Engineer: How does a small helical binder grip a patch of leucines ringed by charged side chains, burying the grease without stranding the charges? That is the problem on the bacterial UPF0102 protein DRG36_06270.

The target is: MREGRKELGFTGEELAVKYLRKRGYKILERNYRCPLGEIDAVALKDGFLVFVEIKTRRTSLFGPPQEAVDARKRKKLKHLALHYLSEKRLGERLPLRFDVVAVDLSRGEPSVELIPDAFET

The starting minibinder, of 81 residues, is: GDRELFEALARFIRRFFREYGLEGEEEGVEVFRRAFERNSKNPLLALDYLMSFMSERGMEEYFEQFFIEFFEAIDEFEASQ

Folding the sequences together gives this model.
Amino acid sequence: MREGRKELGFTGEELAVKYLRKRGYKILERNYRCPLGEIDAVALKDGFLVFVEIKTRRTSLFGPPQEAVDARKRKKLKHLALHYLSEKRLGERLPLRFDVVAVDLSRGEPSVELIPDAFET
Amino acid sequence: GDRELFEALARFIRRFFREYGLEGEEEGVEVFRRAFERNSKNPLLALDYLMSFMSERGMEEYFEQFFIEFFEAIDEFEASQ
């Protein structure tokens, strides 16, 4: 089932990363994992340390999910970011930002939407 | 002050480029210097411009290490004040 995707094109993650690079994001790490969860990408952009969530829609069976950022999700993402800073010994020197990249693969042609600063802090 | 911080970071940039065999050491320092001066002596914004220069030269594989060591160089400078 999935073997054909590697031969025919990019994954949603690869499309998102390519899109971010074209927008001047300096990708520092992909797929950061820790006991609290994972971060799809960490980047430097405009003097911000940016934590990126990549959302990929592969089917049109349901419409785009209602995107509501609740306090619990924001708290978890903040904790993940703080864990990253601690593990890398970066301190609190950079302003932090949380971006979303929405990749829609459901319509024949891929589309990518970048939502900067999706979680106001 | 700001001049000494720049000189410390310039030494770091040269050392990193040399250690990893990266070309464009002096041009990279100059990009950083101009950005530092034009952005109120803010090393973090200057870093963003320098890493854009590095990206244009295909140096993305060094980004994580360069970023981490850049902040280590700042820590070392601050400890010496």

Analyst: The binder's third and fourth helices lie against strands, loops and a helix of the target. Every structure and binding effect here comes from computation, not measurement. Each mutant is built on the incumbent, the best design so far, and compared with it.

Engineer: What does Phe63 to Trp do, in the binder's fourth helix?

Analyst: It makes a far poorer predicted binder. Phe63 rests against the target's Lys26, and with tryptophan the model finds no reliable way to seat the binder. The larger ring probably lacks room.

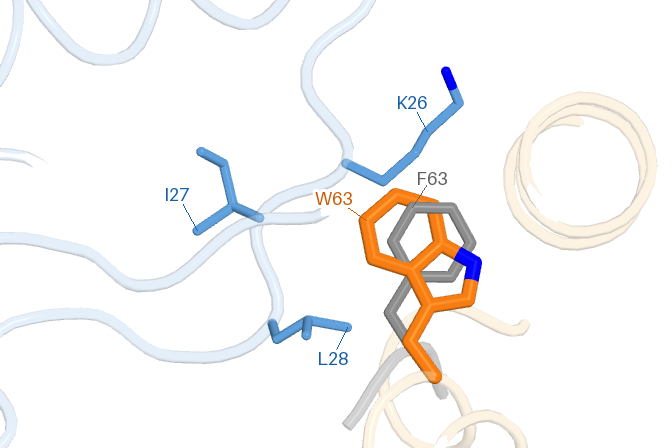
Phe63 to Trp, with the old side chain gray, the new one orange, and target Lys26, Ile27 and Leu28 blue. Throughout, dashed lines are the polar contacts of just the one model drawn; some don't hold up in repeat predictions, and the text doesn't count them.

Engineer: And Ser52 to Tyr, in the third helix?

Analyst: That mutant is less likely to bind, by the model. Serine hydrogen-bonds to target Lys26, whereas tyrosine only grazes it, presumably because its hydroxyl sits too far out.

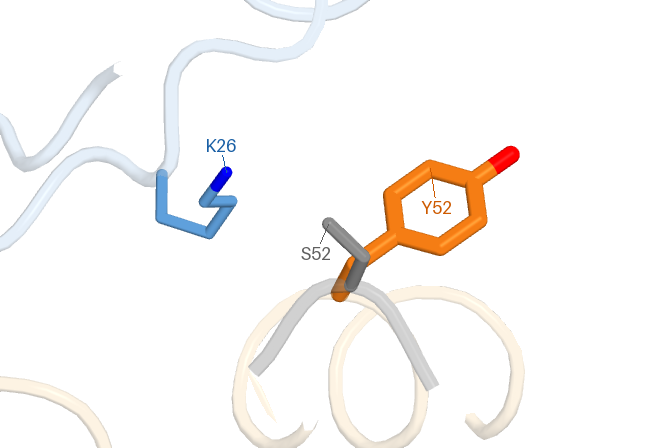
Ser52 to Tyr beside target Lys26.

Engineer: What about Glu72 to Arg, in the fourth helix?

Analyst: It is a far better predicted binder and becomes the incumbent. Glutamate has no lasting partner on the target. Arginine lies near target Arg89, a like charge, which hardly explains the gain. The binder's Leu44 does pick up contact with target Arg93, so the benefit may be indirect.

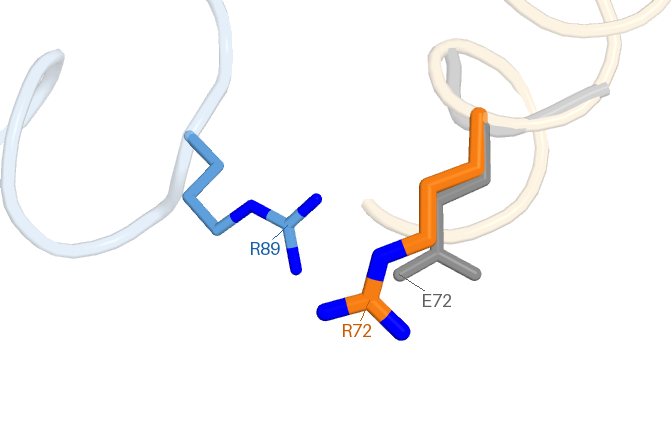
Glu72 to Arg near target Arg89.

Engineer: Suppose we then change Arg72 to Asp.

Analyst: Binding becomes less likely, by the model, so arginine stays. Aspartate makes no stable contact, even with target Arg89, and binder Leu44 and Phe71 both lose their packing against target Arg93. Both acids trail arginine, which suggests that negative charge suits this position badly.

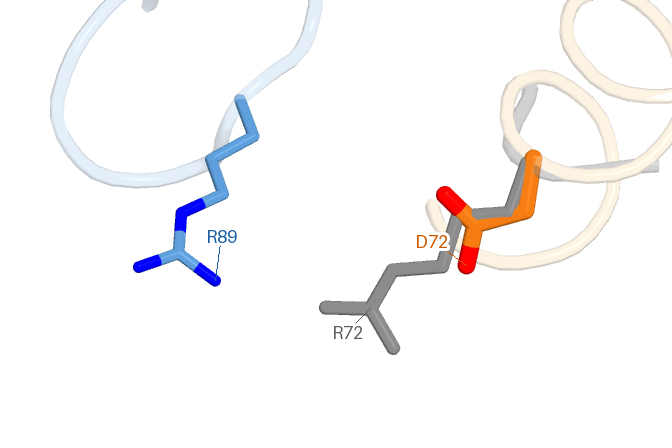
Arg72 to Asp near target Arg89.

Engineer: How does Asp75 to Asn fare, a turn further along?

Analyst: Predicted binding is about the same, and the incumbent stands. Aspartate's salt bridge to target Arg93 gives way to glancing contact with Arg89 and Arg93. Binder Leu44 shifts from target Arg93 to Pro95, while binder Asp48 and Phe67 come off the target's own Leu44. That salt bridge appears dispensable.

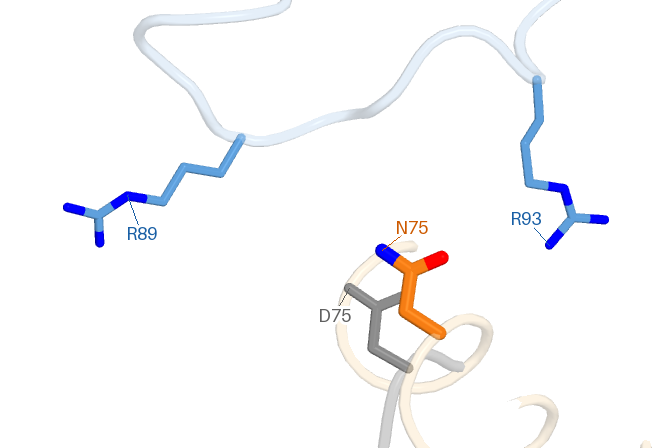
Asp75 to Asn with target Arg89 and Arg93.

Engineer: And Phe71 to His, on the same helix?

Analyst: The result is a poorer predicted binder. Phenylalanine lies against target Leu90, Arg93 and Leu94. Histidine keeps the leucines but loses Arg93, as does binder Leu44. A polar ring may be an awkward neighbor for those hydrophobic side chains.

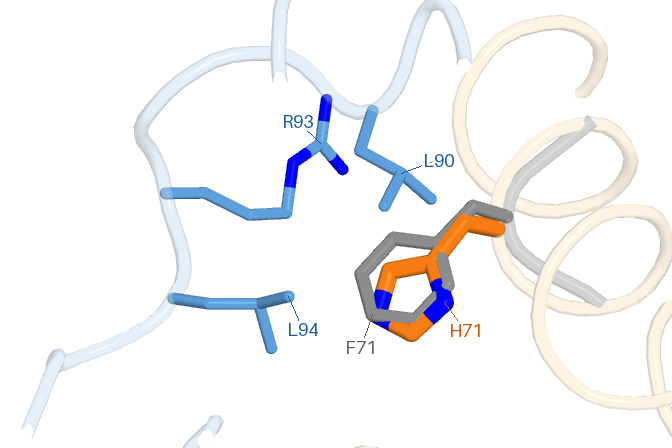
Phe71 to His with target Leu90, Arg93 and Leu94.

Engineer: What happens with Phe67 to Arg and Arg72 to Met together?

Analyst: This mutant is far less likely to bind, by the model. In the incumbent's fourth helix, Phe67 nestles among target Leu28, Leu44, Leu49, Leu90 and Leu94, and Arg72 lies near target Arg89. The mutant has no trustworthy placement at all. Pushing a charge into the leucines is a plausible cause, but the two mutations aren't separated.

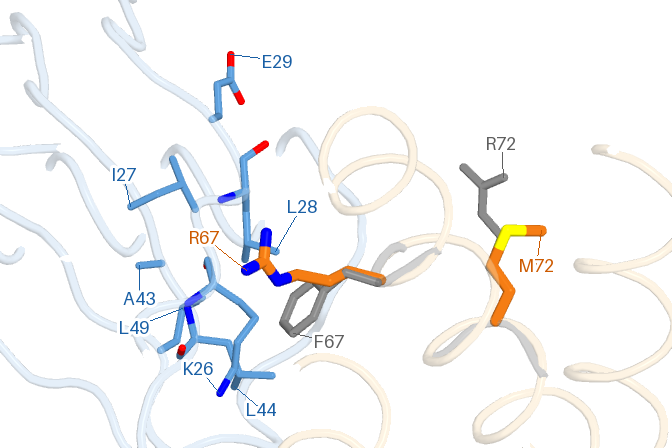
Phe67 to Arg and Arg72 to Met, laid onto the incumbent's pose, with target residues including Leu28, Leu44 and Leu49.

Engineer: What about Phe67 to Met alone?

Analyst: That gives a poorer predicted binder. Of the target's leucine cluster, methionine holds only Leu28. Binder Met51 gains contact with target Leu44, but binder Asp48 loses its hydrogen bond to the backbone of target Gly47. A thin, flexible chain seems to cover the patch less well than a flat ring.

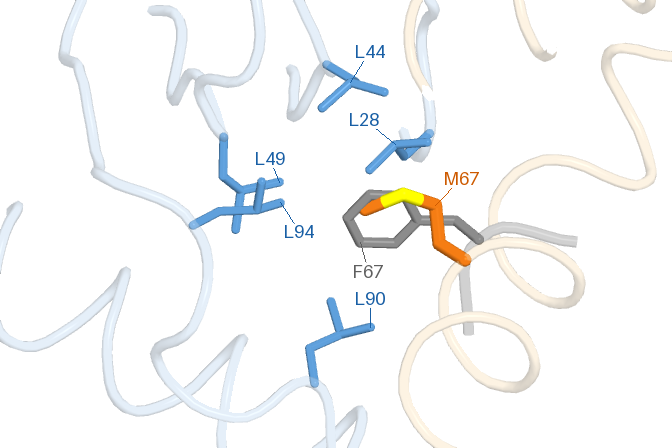
Phe67 to Met among target Leu28, Leu44, Leu49, Leu90 and Leu94.

Engineer: And Phe67 to Trp?

Analyst: By the model, it is far less likely to bind. Tryptophan keeps target Leu28, Leu49 and Leu90 but misses Leu44 and Leu94. Binder Leu45 now meets target Gly47, while the salt bridges from binder Glu64 to target Lys88 and from binder Asp75 to target Arg93 disappear. The extra bulk may shift the whole helix.

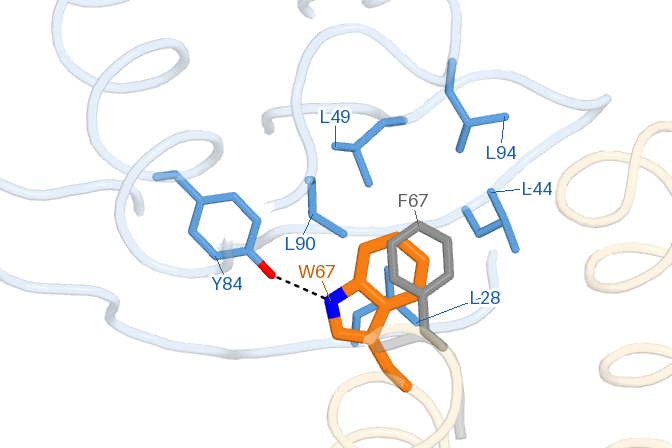
Phe67 to Trp with target Tyr84 and the leucine cluster, including Leu28, Leu49 and Leu90.

Engineer: Take Glu64 to Arg with Ile68 to Thr, both in the fourth helix.

Analyst: Together they make a far poorer predicted binder. Glu64 pairs with target Lys88 despite lying near the target's acidic Glu29, and arginine pairs with Glu29 instead. Ile68 brushes target Lys88 and Leu90, while threonine has no consistent contact. Either mutation could be responsible, and a new salt bridge evidently guarantees nothing.

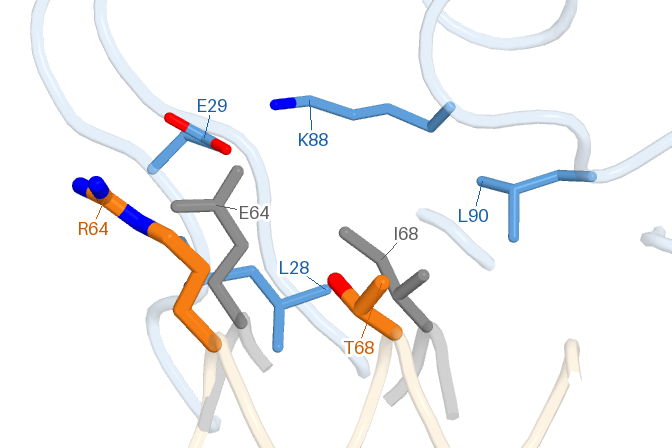
Glu64 to Arg and Ile68 to Thr with target Leu28, Glu29, Lys88 and Leu90.

Engineer: What does Glu78 to Phe do, near that helix's end?

Analyst: It leaves the design less likely to bind, by the model. Glutamate forms a salt bridge with target Arg93, and phenylalanine finds no regular partner. Binder Leu44 and Phe71 also leave Arg93, touching target Pro95 and Gly91 respectively. The acid may help hold that arginine in place.

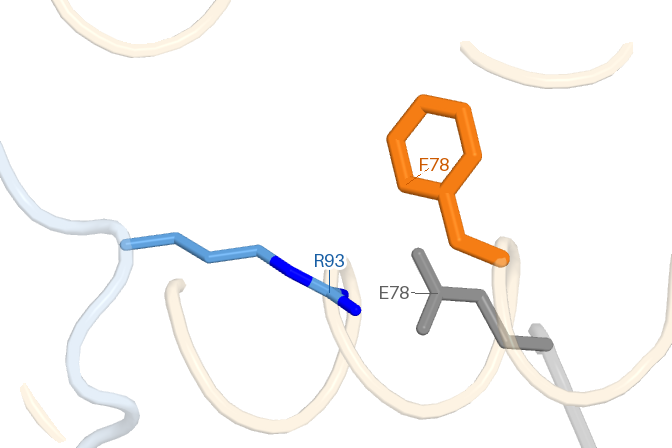
Glu78 to Phe beside target Arg93.

Engineer: Back in the third helix, how about Met51 to Trp?

Analyst: A far poorer predicted binder results. Methionine lies along target Lys26, but tryptophan leaves the model without a convincing complex. As at binder position 63, space beside that lysine looks limited.

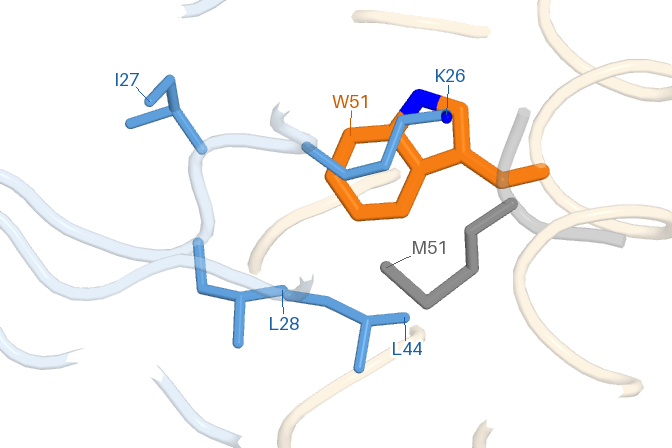
Met51 to Trp with target Lys26, Ile27, Leu28 and Leu44.

Engineer: And the binder's Leu44 to Phe, on the same helix?

Analyst: This is a better predicted binder, and it takes over as incumbent, still carrying Arg72. Both side chains press against target Arg93 and Leu94, so the contacts alone don't explain the gain. The ring may fill that space more fully.

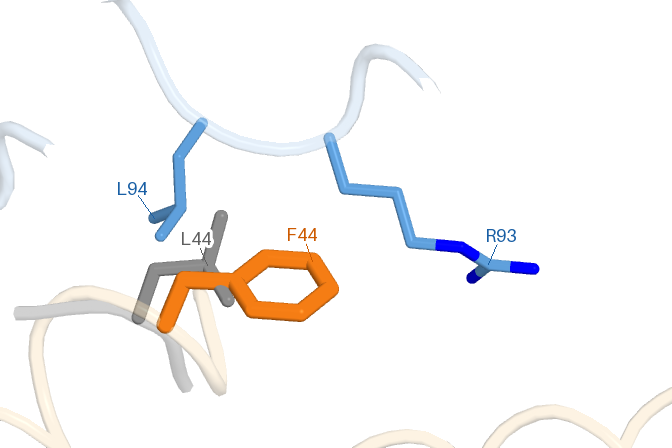
Binder Leu44 to Phe with target Arg93 and Leu94.

Engineer: What about Asp48 to Glu in the third helix, with Phe71 to Ala in the fourth?

Analyst: The mutant is more likely to bind, by the model, and both mutations carry forward. Glu48 loses aspartate's salt bridge to target Lys26 but keeps the hydrogen bonds to the backbone of target Asp46 and Gly47. Ala71 only skims target Leu90 and Leu94, where phenylalanine packs closely. Binder Phe44 trades target Arg93 for Leu44, Gly47 and Pro95, while binder Phe67 gives up target Leu44 and Leu90. The interface seems to resettle, and this comparison alone credits neither mutation.

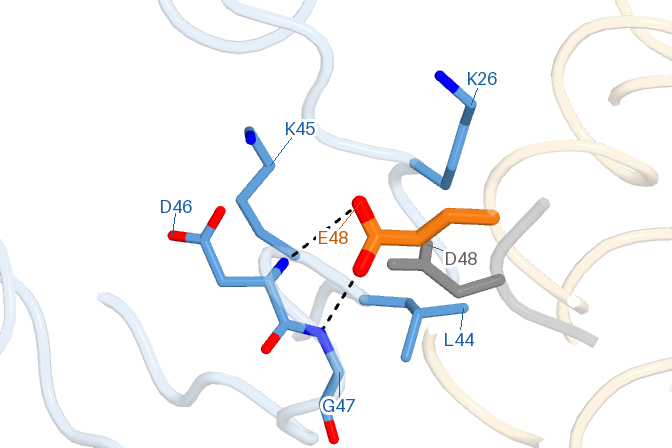
Asp48 to Glu with target Lys26, Leu44, Lys45, Asp46 and Gly47.

Engineer: How does Ile68 to Trp turn out?

Analyst: It is a far poorer predicted binder. Either residue leans on target Lys88, but with tryptophan, binder Phe44 loses target Leu44, Gly47 and Pro95. Bulk on the fourth helix may lever the third out of position.

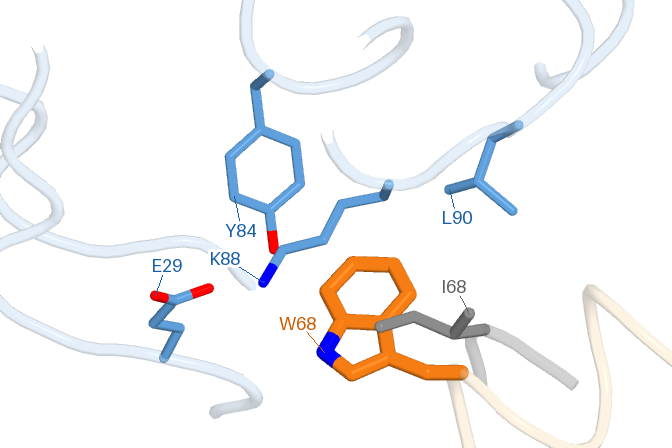
Ile68 to Trp with target Glu29, Tyr84, Lys88 and Leu90.

Engineer: And Arg72 to Trp?

Analyst: The model finds it about equally likely to bind, so Arg72 remains. In this incumbent, arginine hydrogen-bonds to the backbone of target Lys88. Tryptophan does too, and it also bonds to the backbone of target Arg89 and rests against that residue. Positive charge therefore seems unnecessary here.

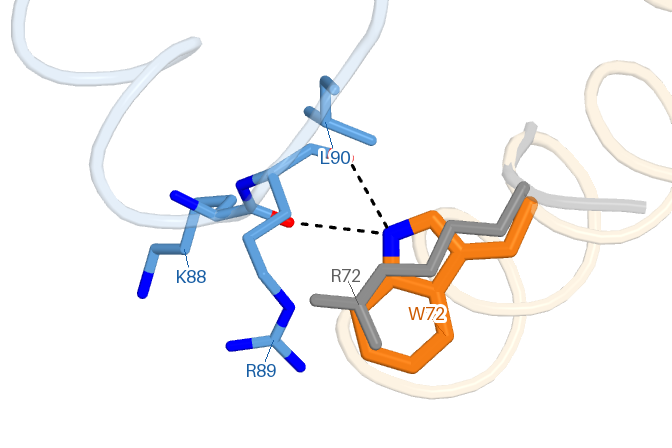
Arg72 to Trp with target Lys88, Arg89 and Leu90.

Engineer: What if we combine Phe44 to Leu and Glu48 to Asp, restoring those starting residues?

Analyst: Predicted binding is essentially unchanged, and the incumbent holds. Leucine keeps target Gly47 and Pro95 but loses target Leu44 and Leu94. Aspartate regains the salt bridge to target Lys26 while still bonding to the loop backbone, and binder Phe67 recovers target Leu44. These exchanges may cancel. Since this mutant retains Ala71, it also hints that alanine contributes to the earlier paired gain.

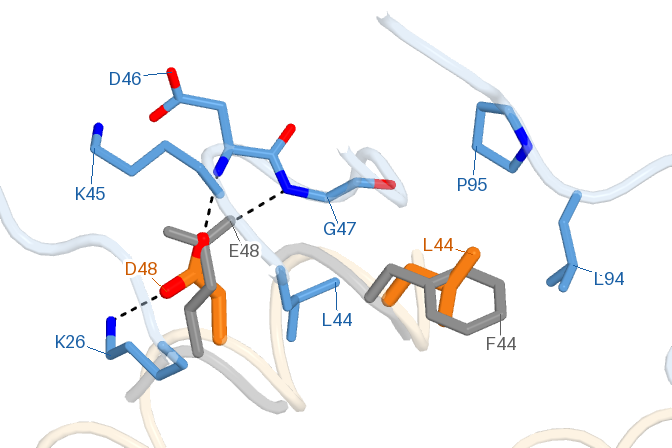
Phe44 to Leu and Glu48 to Asp with target residues including Lys26, Leu44, Gly47, Leu94 and Pro95.

Engineer: Which design comes out best overall?

Analyst: The one carrying Leu44 to Phe, Asp48 to Glu, Phe71 to Ala and Glu72 to Arg. It is a far better predicted binder than the start, with a confidently modelled interface.

Its sequence is: GDRELFEALARFIRRFFREYGLEGEEEGVEVFRRAFERNSKNPFLALEYLMSFMSERGMEEYFEQFFIEFARAIDEFEASQ

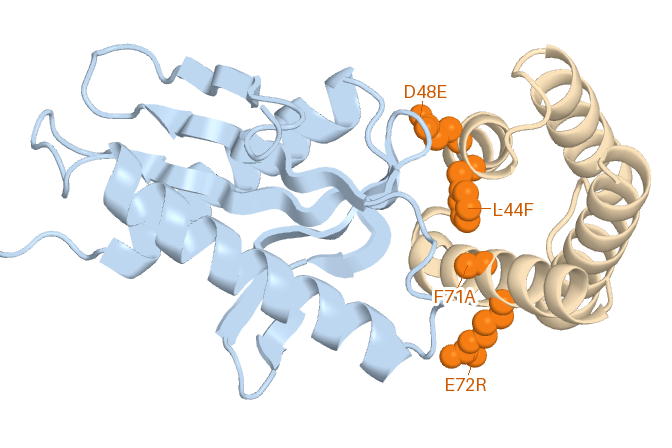
The whole final complex, with the target pale blue, the binder pale orange, and side chains that differ from the start as orange spheres.

Engineer: So what does this target want from a binder?

Analyst: The predictions favor hydrophobic side chains sized to fit its leucines. Binder position 67 does best with phenylalanine, ahead of methionine and well ahead of tryptophan. Position 44 suits phenylalanine, though leucine does as well alongside Asp48 and Ala71. Position 71 can be small, but polar histidine is disfavored. Around target Lys26, the model prefers binder Met51, Ser52 and Phe63 to the larger aromatics tried.

At the rim, the favored designs have an acid at binder position 48 bonding to the backbone of target Asp46 and Gly47, and glutamates at 64 and 78 pairing with target Lys88 and Arg93 respectively. Position 72 takes arginine or tryptophan, both able to reach the target's backbone, while the charge at 75 looks optional. The predictions argue against an acid at 72, against tryptophan at 51, 63, 67 or 68 and, less certainly, against putting a charge into the leucine patch.